# Supplementary Note: Sequential Mutations in an Antibody Fv Against a Tautomerase Family Protein

The target is a tautomerase family protein, and the binder is an antibody Fv (VH and VL), with residues numbered sequentially along each chain as shown.

Target sequence: MPFTRITLRQGYSEAALHQISTLLQQALVAEFDVPEHDCFQVIEMLPAGQRVFDRHYLSGGRSDNFVLFQVTAGRPRTRQQKQRFYHSLCTTLQAEMAIDPDDVMIIIQFNSTEEWSFSGGRMLAQEEL

Starting design, the first reference: VH: EVQLLESGGGLVQPGGSLRLSCAASGFEVSVNAISWVRQAPGKGLEWVSAIYWNPKNIYYADSVKGRFTISRDNSKNTLYLQMNSLRAEDTAVYYCAKLGVYNSYWGQGTLVTVSS VL: DIQMTQSPSSLSASVGDRVTITCRASQSIFHNLNWYQQKPGKAPKLLIYAADKLQSGVPSRFSGSGSGTDFTLTISSLQPEDFATYYCQQFDRNYRWTFGQGTKVEIK

Predicted starting complex, target first:
Amino acid sequence: MPFTRITLRQGYSEAALHQISTLLQQALVAEFDVPEHDCFQVIEMLPAGQRVFDRHYLSGGRSDNFVLFQVTAGRPRTRQQKQRFYHSLCTTLQAEMAIDPDDVMIIIQFNSTEEWSFSGGRMLAQEEL
Amino acid sequence: EVQLLESGGGLVQPGGSLRLSCAASGFEVSVNAISWVRQAPGKGLEWVSAIYWNPKNIYYADSVKGRFTISRDNSKNTLYLQMNSLRAEDTAVYYCAKLGVYNSYWGQGTLVTVSS
Amino acid sequence: DIQMTQSPSSLSASVGDRVTITCRASQSIFHNLNWYQQKPGKAPKLLIYAADKLQSGVPSRFSGSGSGTDFTLTISSLQPEDFATYYCQQFDRNYRWTFGQGTKVEIK
């Protein structure tokens, strides 16, 4: 059920974007109990002038490769699930793509099933079908 | 389906050179971390080298640094290991591996024997 | 560099025994540890990822635990096909994939 907006610099190939998407999905499946095929993502490559961020605030140093993950999820996760998710996503991006963890920022916003409509104008708050 | 196929192993004298190849399919070598891992007869696994999608990110084990060179040809989806100044202790089965946090894929290995 | 130390280096056990293998990292690696099984003449196979998560197709008698520096692989009831060498592997923050020295499990 999570939706993720990924914003990053220009210059990634389609294959590189696919890899980032795959690694994010694997971290969500592993740490957030997301079903394997529950994947909704929007990836935006933005010019340098359209990404404004501090280079040092709570980071060992951000480069132009700054990547923001904005995750919206329809049910809460525990403190431990969130801690593992942050670490796992940063670790897999570093280990498999050499993306610097100091360039990775993650924001999670939890809401409820009532804030979701996947299709047909139907609210997800239907617990029984 | 991810597949990795090593080739180029064989017998070589000490001080000699050999180039290993790893043909990959089911993923692009250009955007994945890919490693060489070796195993001497009767011994454990030793990570040798990795190359990442950013070409500045190439790493070697201290035991091979300066003698081995990892590279790739993205148009052929192929990884290479150029081994120079070979020593008897380099005798091993060499695996090409897509090592990952949540999964891994390995080739069958290719034997390199360094012997007089 | 992060060093991985496995214990024991080898063991012998009977079918049905509980087998425990440990792995210690030289510094904290959080849960960034995988366990591999290797049978003679074969490439290694991933069993446990992220310290405690079972890979698809791996029997439930295998389990992993631990975080930080101390990790354990457990086989709850050893089977004849579990004769193999087991490796831990770290992948924390150094762009290197470090294996432990291995633990050989022999069936009596």

All structures and binding effects described here are computed predictions, not experimental findings.

## VL Trp97 to Lys

VL Trp97 to Lys and predicted binding to the target: upward. The variant becomes the new reference. Residue 97 lies in CDR-L3, where Trp97 packs against the target's Ala95, on a helix. Lys97 keeps that contact and adds a side-chain hydrogen bond to the backbone of Ala95. Elsewhere, VL Arg93 gains a salt bridge with the target's Asp100, while VH Val101 loses a backbone hydrogen bond to Glu96. With several contacts shifting at once, the model does not single out a cause.

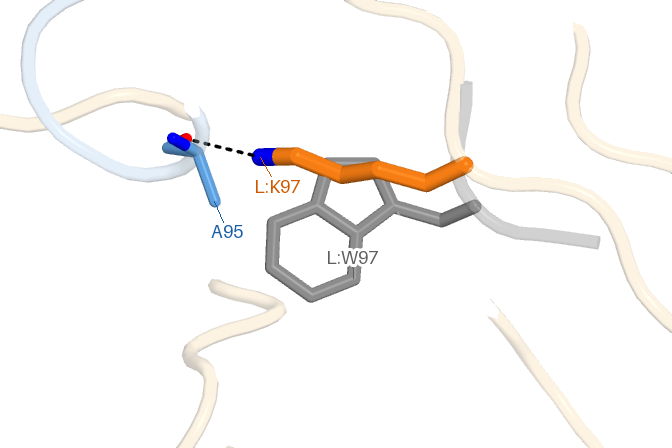
Close-up of VL Trp97 to Lys with the target's Ala95; the old side chain is gray, the new one orange and the target blue. In every panel, a dashed line is a polar contact in that particular model; some don't hold up in repeat predictions, and the text doesn't count them.

## VH Tyr52 to Arg

Introduced into this binder, VH Tyr52 to Arg is a large predicted setback for binding, and the reference stays as it was. Tyr52, in CDR-H2, packs on the target's Glu96, Met97 and Ala98, where the helix gives way to a loop. For Arg52 the model finds no placement it can trust, so there are no new contacts to compare. A likely reason is that a flexible, charged side chain replaces an aromatic ring on a largely nonpolar patch; the nearby negative charge of Glu96 does not appear to compensate.

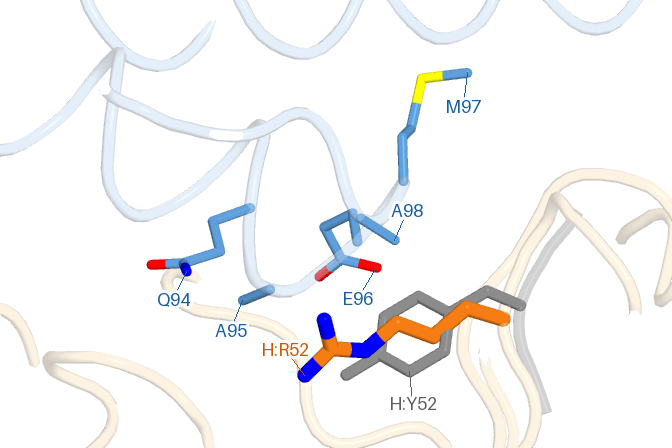
Close-up of VH Tyr52 to Arg with the target's Gln94, Ala95, Glu96, Met97 and Ala98.

## VH Tyr102 to Phe

Taken alone, the VH Tyr102 to Phe variant is predicted to bind the target about as tightly as the reference, which is retained. Tyr102 sits in CDR-H3 and packs on the target's Gln26, Ala27, Ala30 and Thr92, a surface formed by two helices. Phe102 keeps all four contacts and also reaches Ser88. The two side chains differ only by a hydroxyl, and that of Tyr102 has no hydrogen bond to the target in the model, which probably explains why its removal costs little.

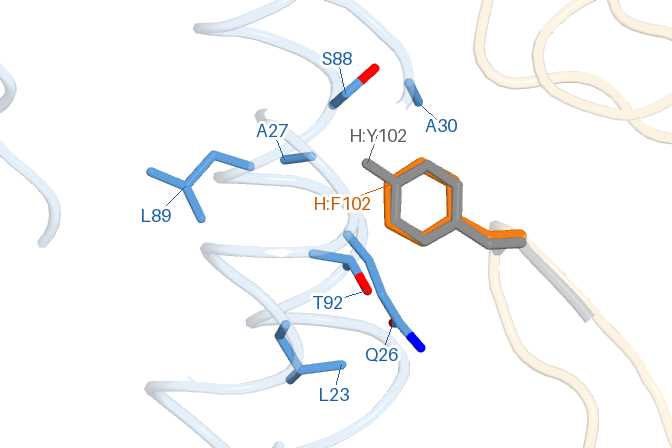
Close-up of VH Tyr102 to Phe with the target's Leu23, Gln26, Ala27, Ala30, Ser88, Leu89 and Thr92.

## VL Arg93 to Lys

VL Arg93 to Lys and predicted binding to the target: essentially no change. The reference is kept. In CDR-L3, Arg93 forms salt bridges with the target's Asp100 and Asp102, packs on Pro101, and makes a backbone hydrogen bond to Gln94. Lys93 retains only the backbone hydrogen bond. Meanwhile VH Tyr52 gains packing on the target's Ala95, and VL His31 on Ser88. The loss of the salt bridges may be offset by these gains, or the bridges may contribute little in the first place.

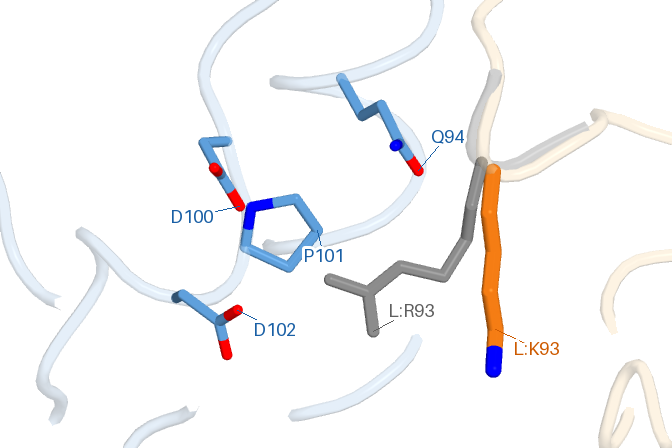
Close-up of VL Arg93 to Lys with the target's Gln94, Asp100, Pro101 and Asp102.

## VH Ile34 to Met, VH Tyr102 to Phe and VL Asn32 to Thr

Introduced together into this binder, VH Ile34 to Met, VH Tyr102 to Phe and VL Asn32 to Thr are a predicted improvement for binding, and the triple variant becomes the reference. Residue 34, in CDR-H1, has no steady target contact before or after. Phe102 again packs on the target's Gln26, Ala27, Ala30, Ser88 and Thr92. In CDR-L1, Asn32 hydrogen-bonds to and packs on Thr91; Thr32 instead hydrogen-bonds to His87 and packs on both residues. Neighboring VL His31 gains a hydrogen bond to the target's Glu31.

Tyr102 to Phe is predicted to be neutral by itself, so the gain probably depends on the other mutations or on the combination. No variant separates them.

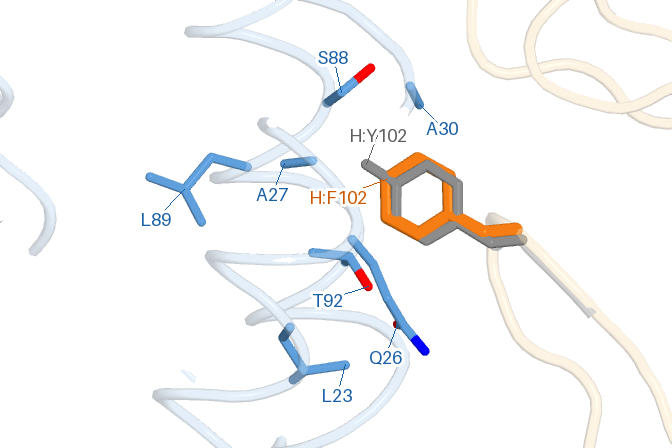
Close-up of VH Tyr102 to Phe within the triple variant, with the target's Leu23, Gln26, Ala27, Ala30, Ser88, Leu89 and Thr92.

## VH Tyr52 to Leu, VH Gly100 to Leu and VL Tyr95 to Leu

Taken together, the VH Tyr52 to Leu, VH Gly100 to Leu and VL Tyr95 to Leu variant is predicted to bind the target less tightly than the reference, which stands. Leu52 keeps packing on the target's Glu96 and Ala98 but loses Ala95 and Met97. Leu95, in CDR-L3, keeps Gln94 but loses Ala98. Leu100, in CDR-H3, gains packing on Glu96, which Gly100 scarcely contacts. The salt bridge from VL Arg93 to Asp100 also disappears. Replacing two broad aromatic rings with smaller side chains plausibly contributes, though the three effects cannot be separated.

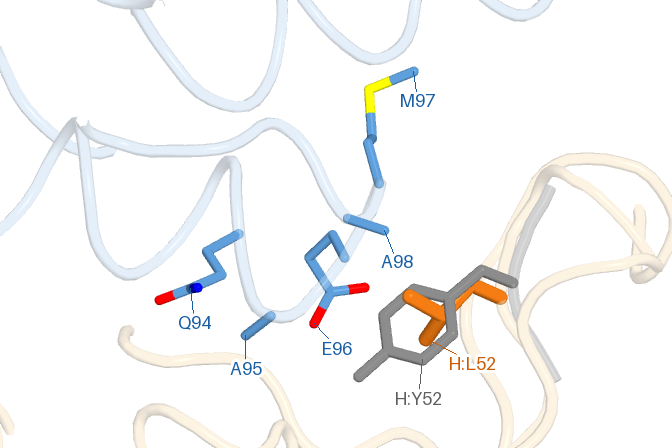
Close-up of VH Tyr52 to Leu with the target's Gln94, Ala95, Glu96, Met97 and Ala98.

## VH Trp53 to Met, VH Gly100 to Val and VL His31 to Arg

VH Trp53 to Met, VH Gly100 to Val and VL His31 to Arg, and predicted binding to the target: steeply downward. The reference is unchanged. Trp53, in CDR-H2, packs on the target's Tyr12, Ala16 and Met97 and hydrogen-bonds to the backbone of Met97; Met53 keeps the packing but not the hydrogen bond. Val100 gains packing on Glu96. In CDR-L1, His31 hydrogen-bonds to Glu31 and Ser88 and packs on Arg84 and His87, whereas Arg31 packs only on Arg84. Like charges now sit close together there, a probable liability, but the share of each mutation remains unknown.

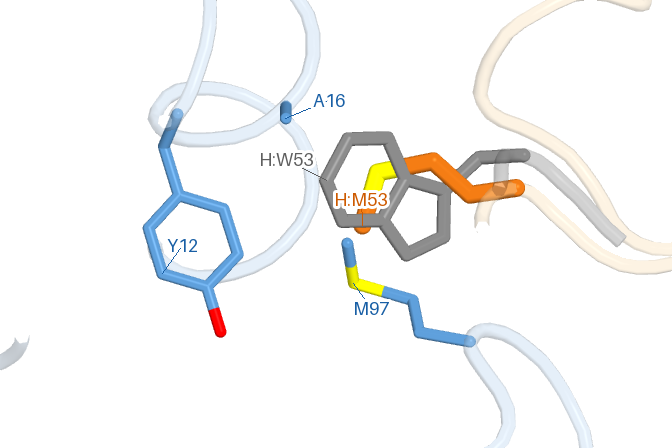
Close-up of VH Trp53 to Met with the target's Tyr12, Ala16 and Met97.

## VL Asn94 to Pro

Introduced into this binder, VL Asn94 to Pro is a predicted setback for binding, and the reference is retained. Asn94, in CDR-L3, has no steady target contact. Pro94 packs on the target's Gln94, yet neighboring VL Arg93 loses both its backbone hydrogen bond to Gln94 and its salt bridge with Asp100, and VL Thr32 loses its hydrogen bond to His87. Proline restricts the backbone, so the mutation may disturb a loop whose neighboring residues matter more than position 94 itself.

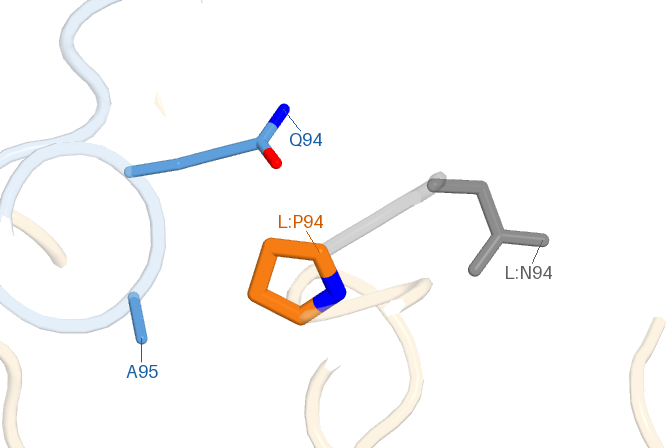
Close-up of VL Asn94 to Pro with the target's Gln94 and Ala95, the old binder laid onto the new pose.

## VL Lys97 to Trp

Taken alone, the VL Lys97 to Trp variant is predicted to bind the target more tightly than the reference, and it takes over that role. The mutation restores the starting residue. Trp97 still packs on the target's Ala95 but gives up the hydrogen bond that Lys97 makes to its backbone. Elsewhere, VH Tyr52 gains a hydrogen bond to the backbone of Ala95 and VL Phe91 gains packing on Gln94, while VH Ala33 loses a backbone hydrogen bond with Glu96. Since the opposite exchange is also predicted to help in the starting design, the preference at position 97 seems to depend on the rest of the binder. The contacts do not explain the reversal.

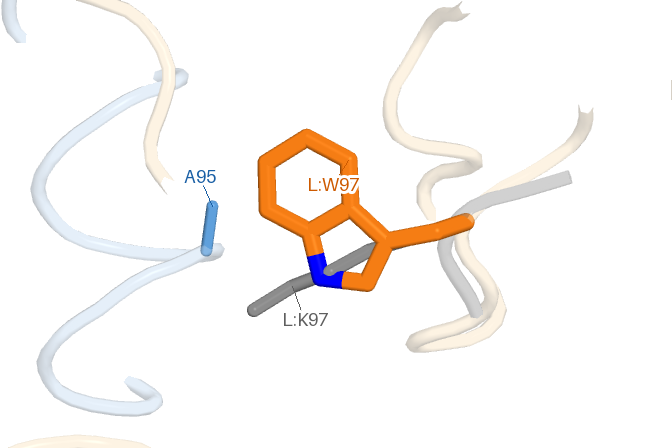
Close-up of VL Lys97 to Trp with the target's Ala95.

## VL Thr32 to Phe

VL Thr32 to Phe and predicted binding to the target: downward. The reference stays in place. Thr32 hydrogen-bonds to the target's His87 and packs on His87 and Thr91. Phe32 retains the packing and adds Ser88, but it cannot make a side-chain hydrogen bond. The extra aromatic surface apparently does not repay the loss of a small, polar side chain.

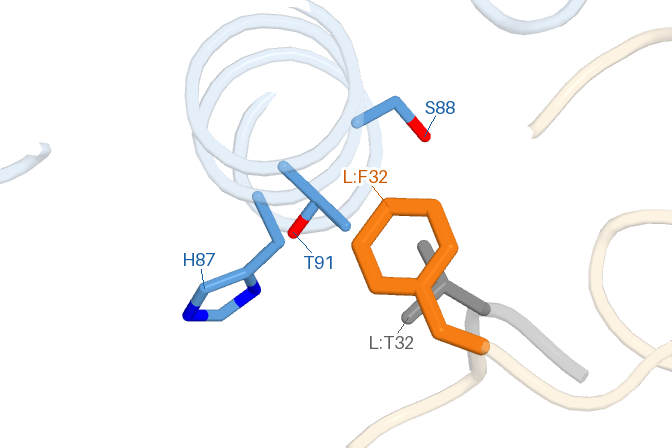
Close-up of VL Thr32 to Phe with the target's His87, Ser88 and Thr91.

## VL Phe30 to Tyr

Introduced into this binder, VL Phe30 to Tyr is a predicted neutral change for binding, so the reference does not move. Both residues, in CDR-L1, pack on the target's His87. The added hydroxyl gains no listed contact, and VL Arg93 loses packing on Gln94 and Pro101. Retention of the aromatic ring probably accounts for the similar result.

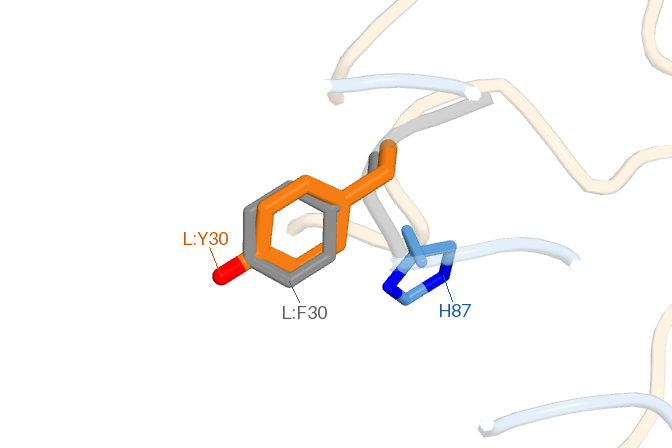
Close-up of VL Phe30 to Tyr with the target's His87.

## VH Phe102 to Leu

Taken alone, the VH Phe102 to Leu variant is predicted to bind the target less tightly than the reference, which is kept. Phe102 packs on the target's Gln26, Ala27, Ala30, Ser88 and Thr92; Leu102 holds only Gln26 and Ala27. VH Ala33 regains a backbone hydrogen bond with Glu96, and VH Val31 packs on Ala16, but these gains do not appear sufficient. The smaller side chain likely covers too little of the surface between the helices.

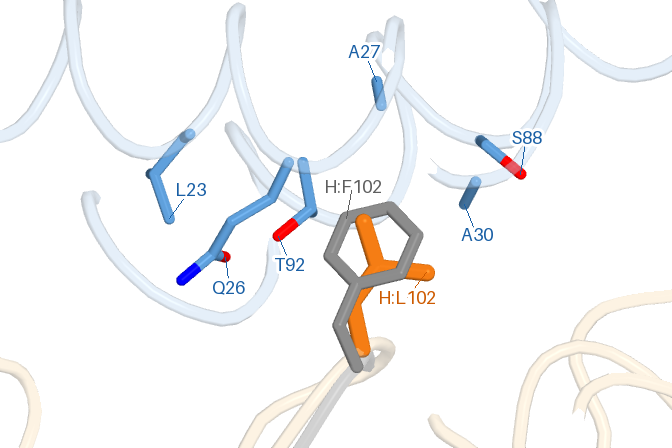
Close-up of VH Phe102 to Leu with the target's Leu23, Gln26, Ala27, Ala30, Ser88 and Thr92.

## VH Gly100 to Trp

VH Gly100 to Trp and predicted binding to the target: steeply downward. The reference is unaffected. Gly100 makes only marginal contact with the target's Glu96, whereas Trp100 packs on it and hydrogen-bonds to Gln26. The contacts alone would suggest a gain, so they do not explain the result. One possible reason is that so large a side chain is poorly accommodated where glycine fits.

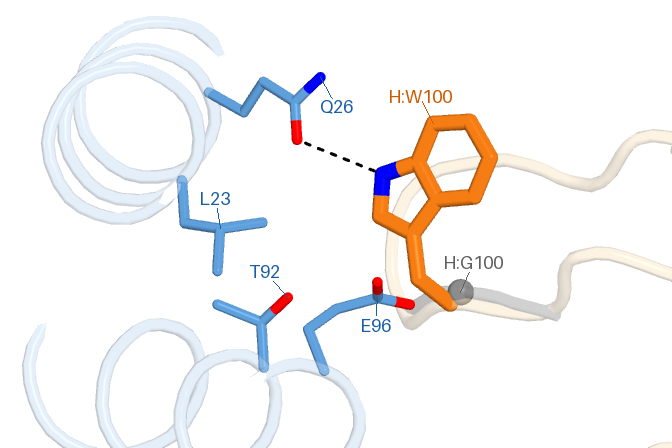
Close-up of VH Gly100 to Trp with the target's Leu23, Gln26, Thr92 and Glu96.

## VH Tyr52 to Pro, VH Leu99 to Arg and VL Tyr95 to His

Introduced together into this binder, VH Tyr52 to Pro, VH Leu99 to Arg and VL Tyr95 to His are a large predicted setback for binding, and the reference is retained. Tyr52 hydrogen-bonds to the backbone of the target's Ala95 and packs on Ala95, Glu96, Met97 and Ala98; Pro52 keeps only Ala98. Arg99, in CDR-H3, makes no more of Glu96 than Leu99 does. His95 gains a hydrogen bond to the backbone of Gln94 and packing on Ala95. The loss of the Tyr52 ring is a plausible main cost, although the combination leaves this unproven.

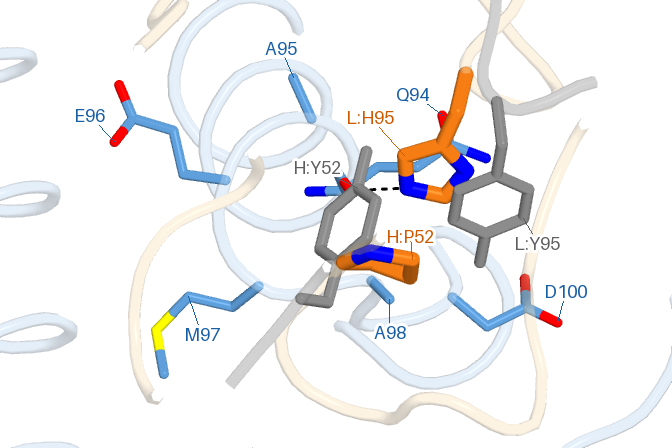
Close-up of VH Tyr52 to Pro and VL Tyr95 to His with the target's Gln94, Ala95, Glu96, Met97, Ala98 and Asp100.

## Final Design

The best design overall is the reference established by VL Lys97 to Trp. Because that mutation restores the starting residue, the final binder differs from the start only by VH Ile34 to Met, VH Tyr102 to Phe and VL Asn32 to Thr. Its predicted improvement over the start is large.

Final design: VH: EVQLLESGGGLVQPGGSLRLSCAASGFEVSVNAMSWVRQAPGKGLEWVSAIYWNPKNIYYADSVKGRFTISRDNSKNTLYLQMNSLRAEDTAVYYCAKLGVFNSYWGQGTLVTVSS VL: DIQMTQSPSSLSASVGDRVTITCRASQSIFHTLNWYQQKPGKAPKLLIYAADKLQSGVPSRFSGSGSGTDFTLTISSLQPEDFATYYCQQFDRNYRWTFGQGTKVEIK

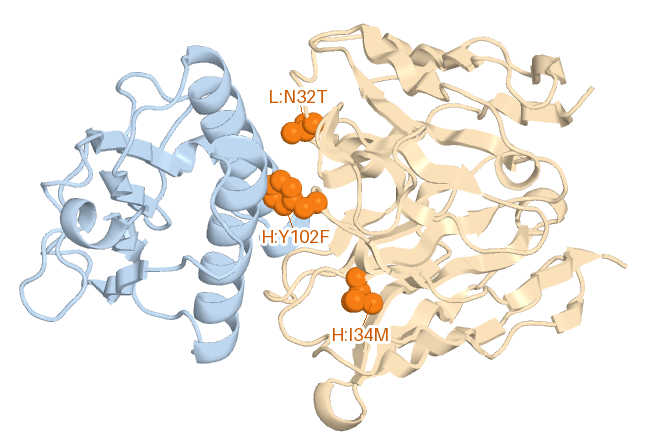
The whole final complex, with the target pale blue, the binder pale orange and the side chains that differ from the start as orange spheres.

## What This Target Wants from a Binder

The predictions favor broad aromatic side chains over the target's helices. VH position 102 needs a ring against Gln26, Ala27, Ala30, Ser88 and Thr92: Tyr and Phe perform alike, and Leu does worse. VH position 52 favors Tyr across Ala95 to Ala98; Arg is strongly disfavored, and Leu and Pro appear only in losing combinations. VH Trp53 and VL Tyr95 are best kept, with less certainty, since they are replaced only alongside other mutations.

Around His87, VL position 32 favors a small, polar Thr over Phe, while position 30 accepts either Phe or Tyr. Near Arg84, added positive charge at VL position 31 is best avoided, though Arg is tested there only in combination. VL position 93 tolerates Arg or Lys, which suggests that its salt bridges are dispensable.

VH position 100 favors Gly: Trp is strongly disfavored, and Leu and Val occur only in weaker combinations. Proline at VL position 94 is also best avoided. VL position 97 accepts Trp or Lys depending on context, with Trp favored in the final binder. The salt bridges from VH Lys98 to Glu96 and from VL Asp52 to Arg84 match opposite charges and are sensible to retain, but no variant tests them directly.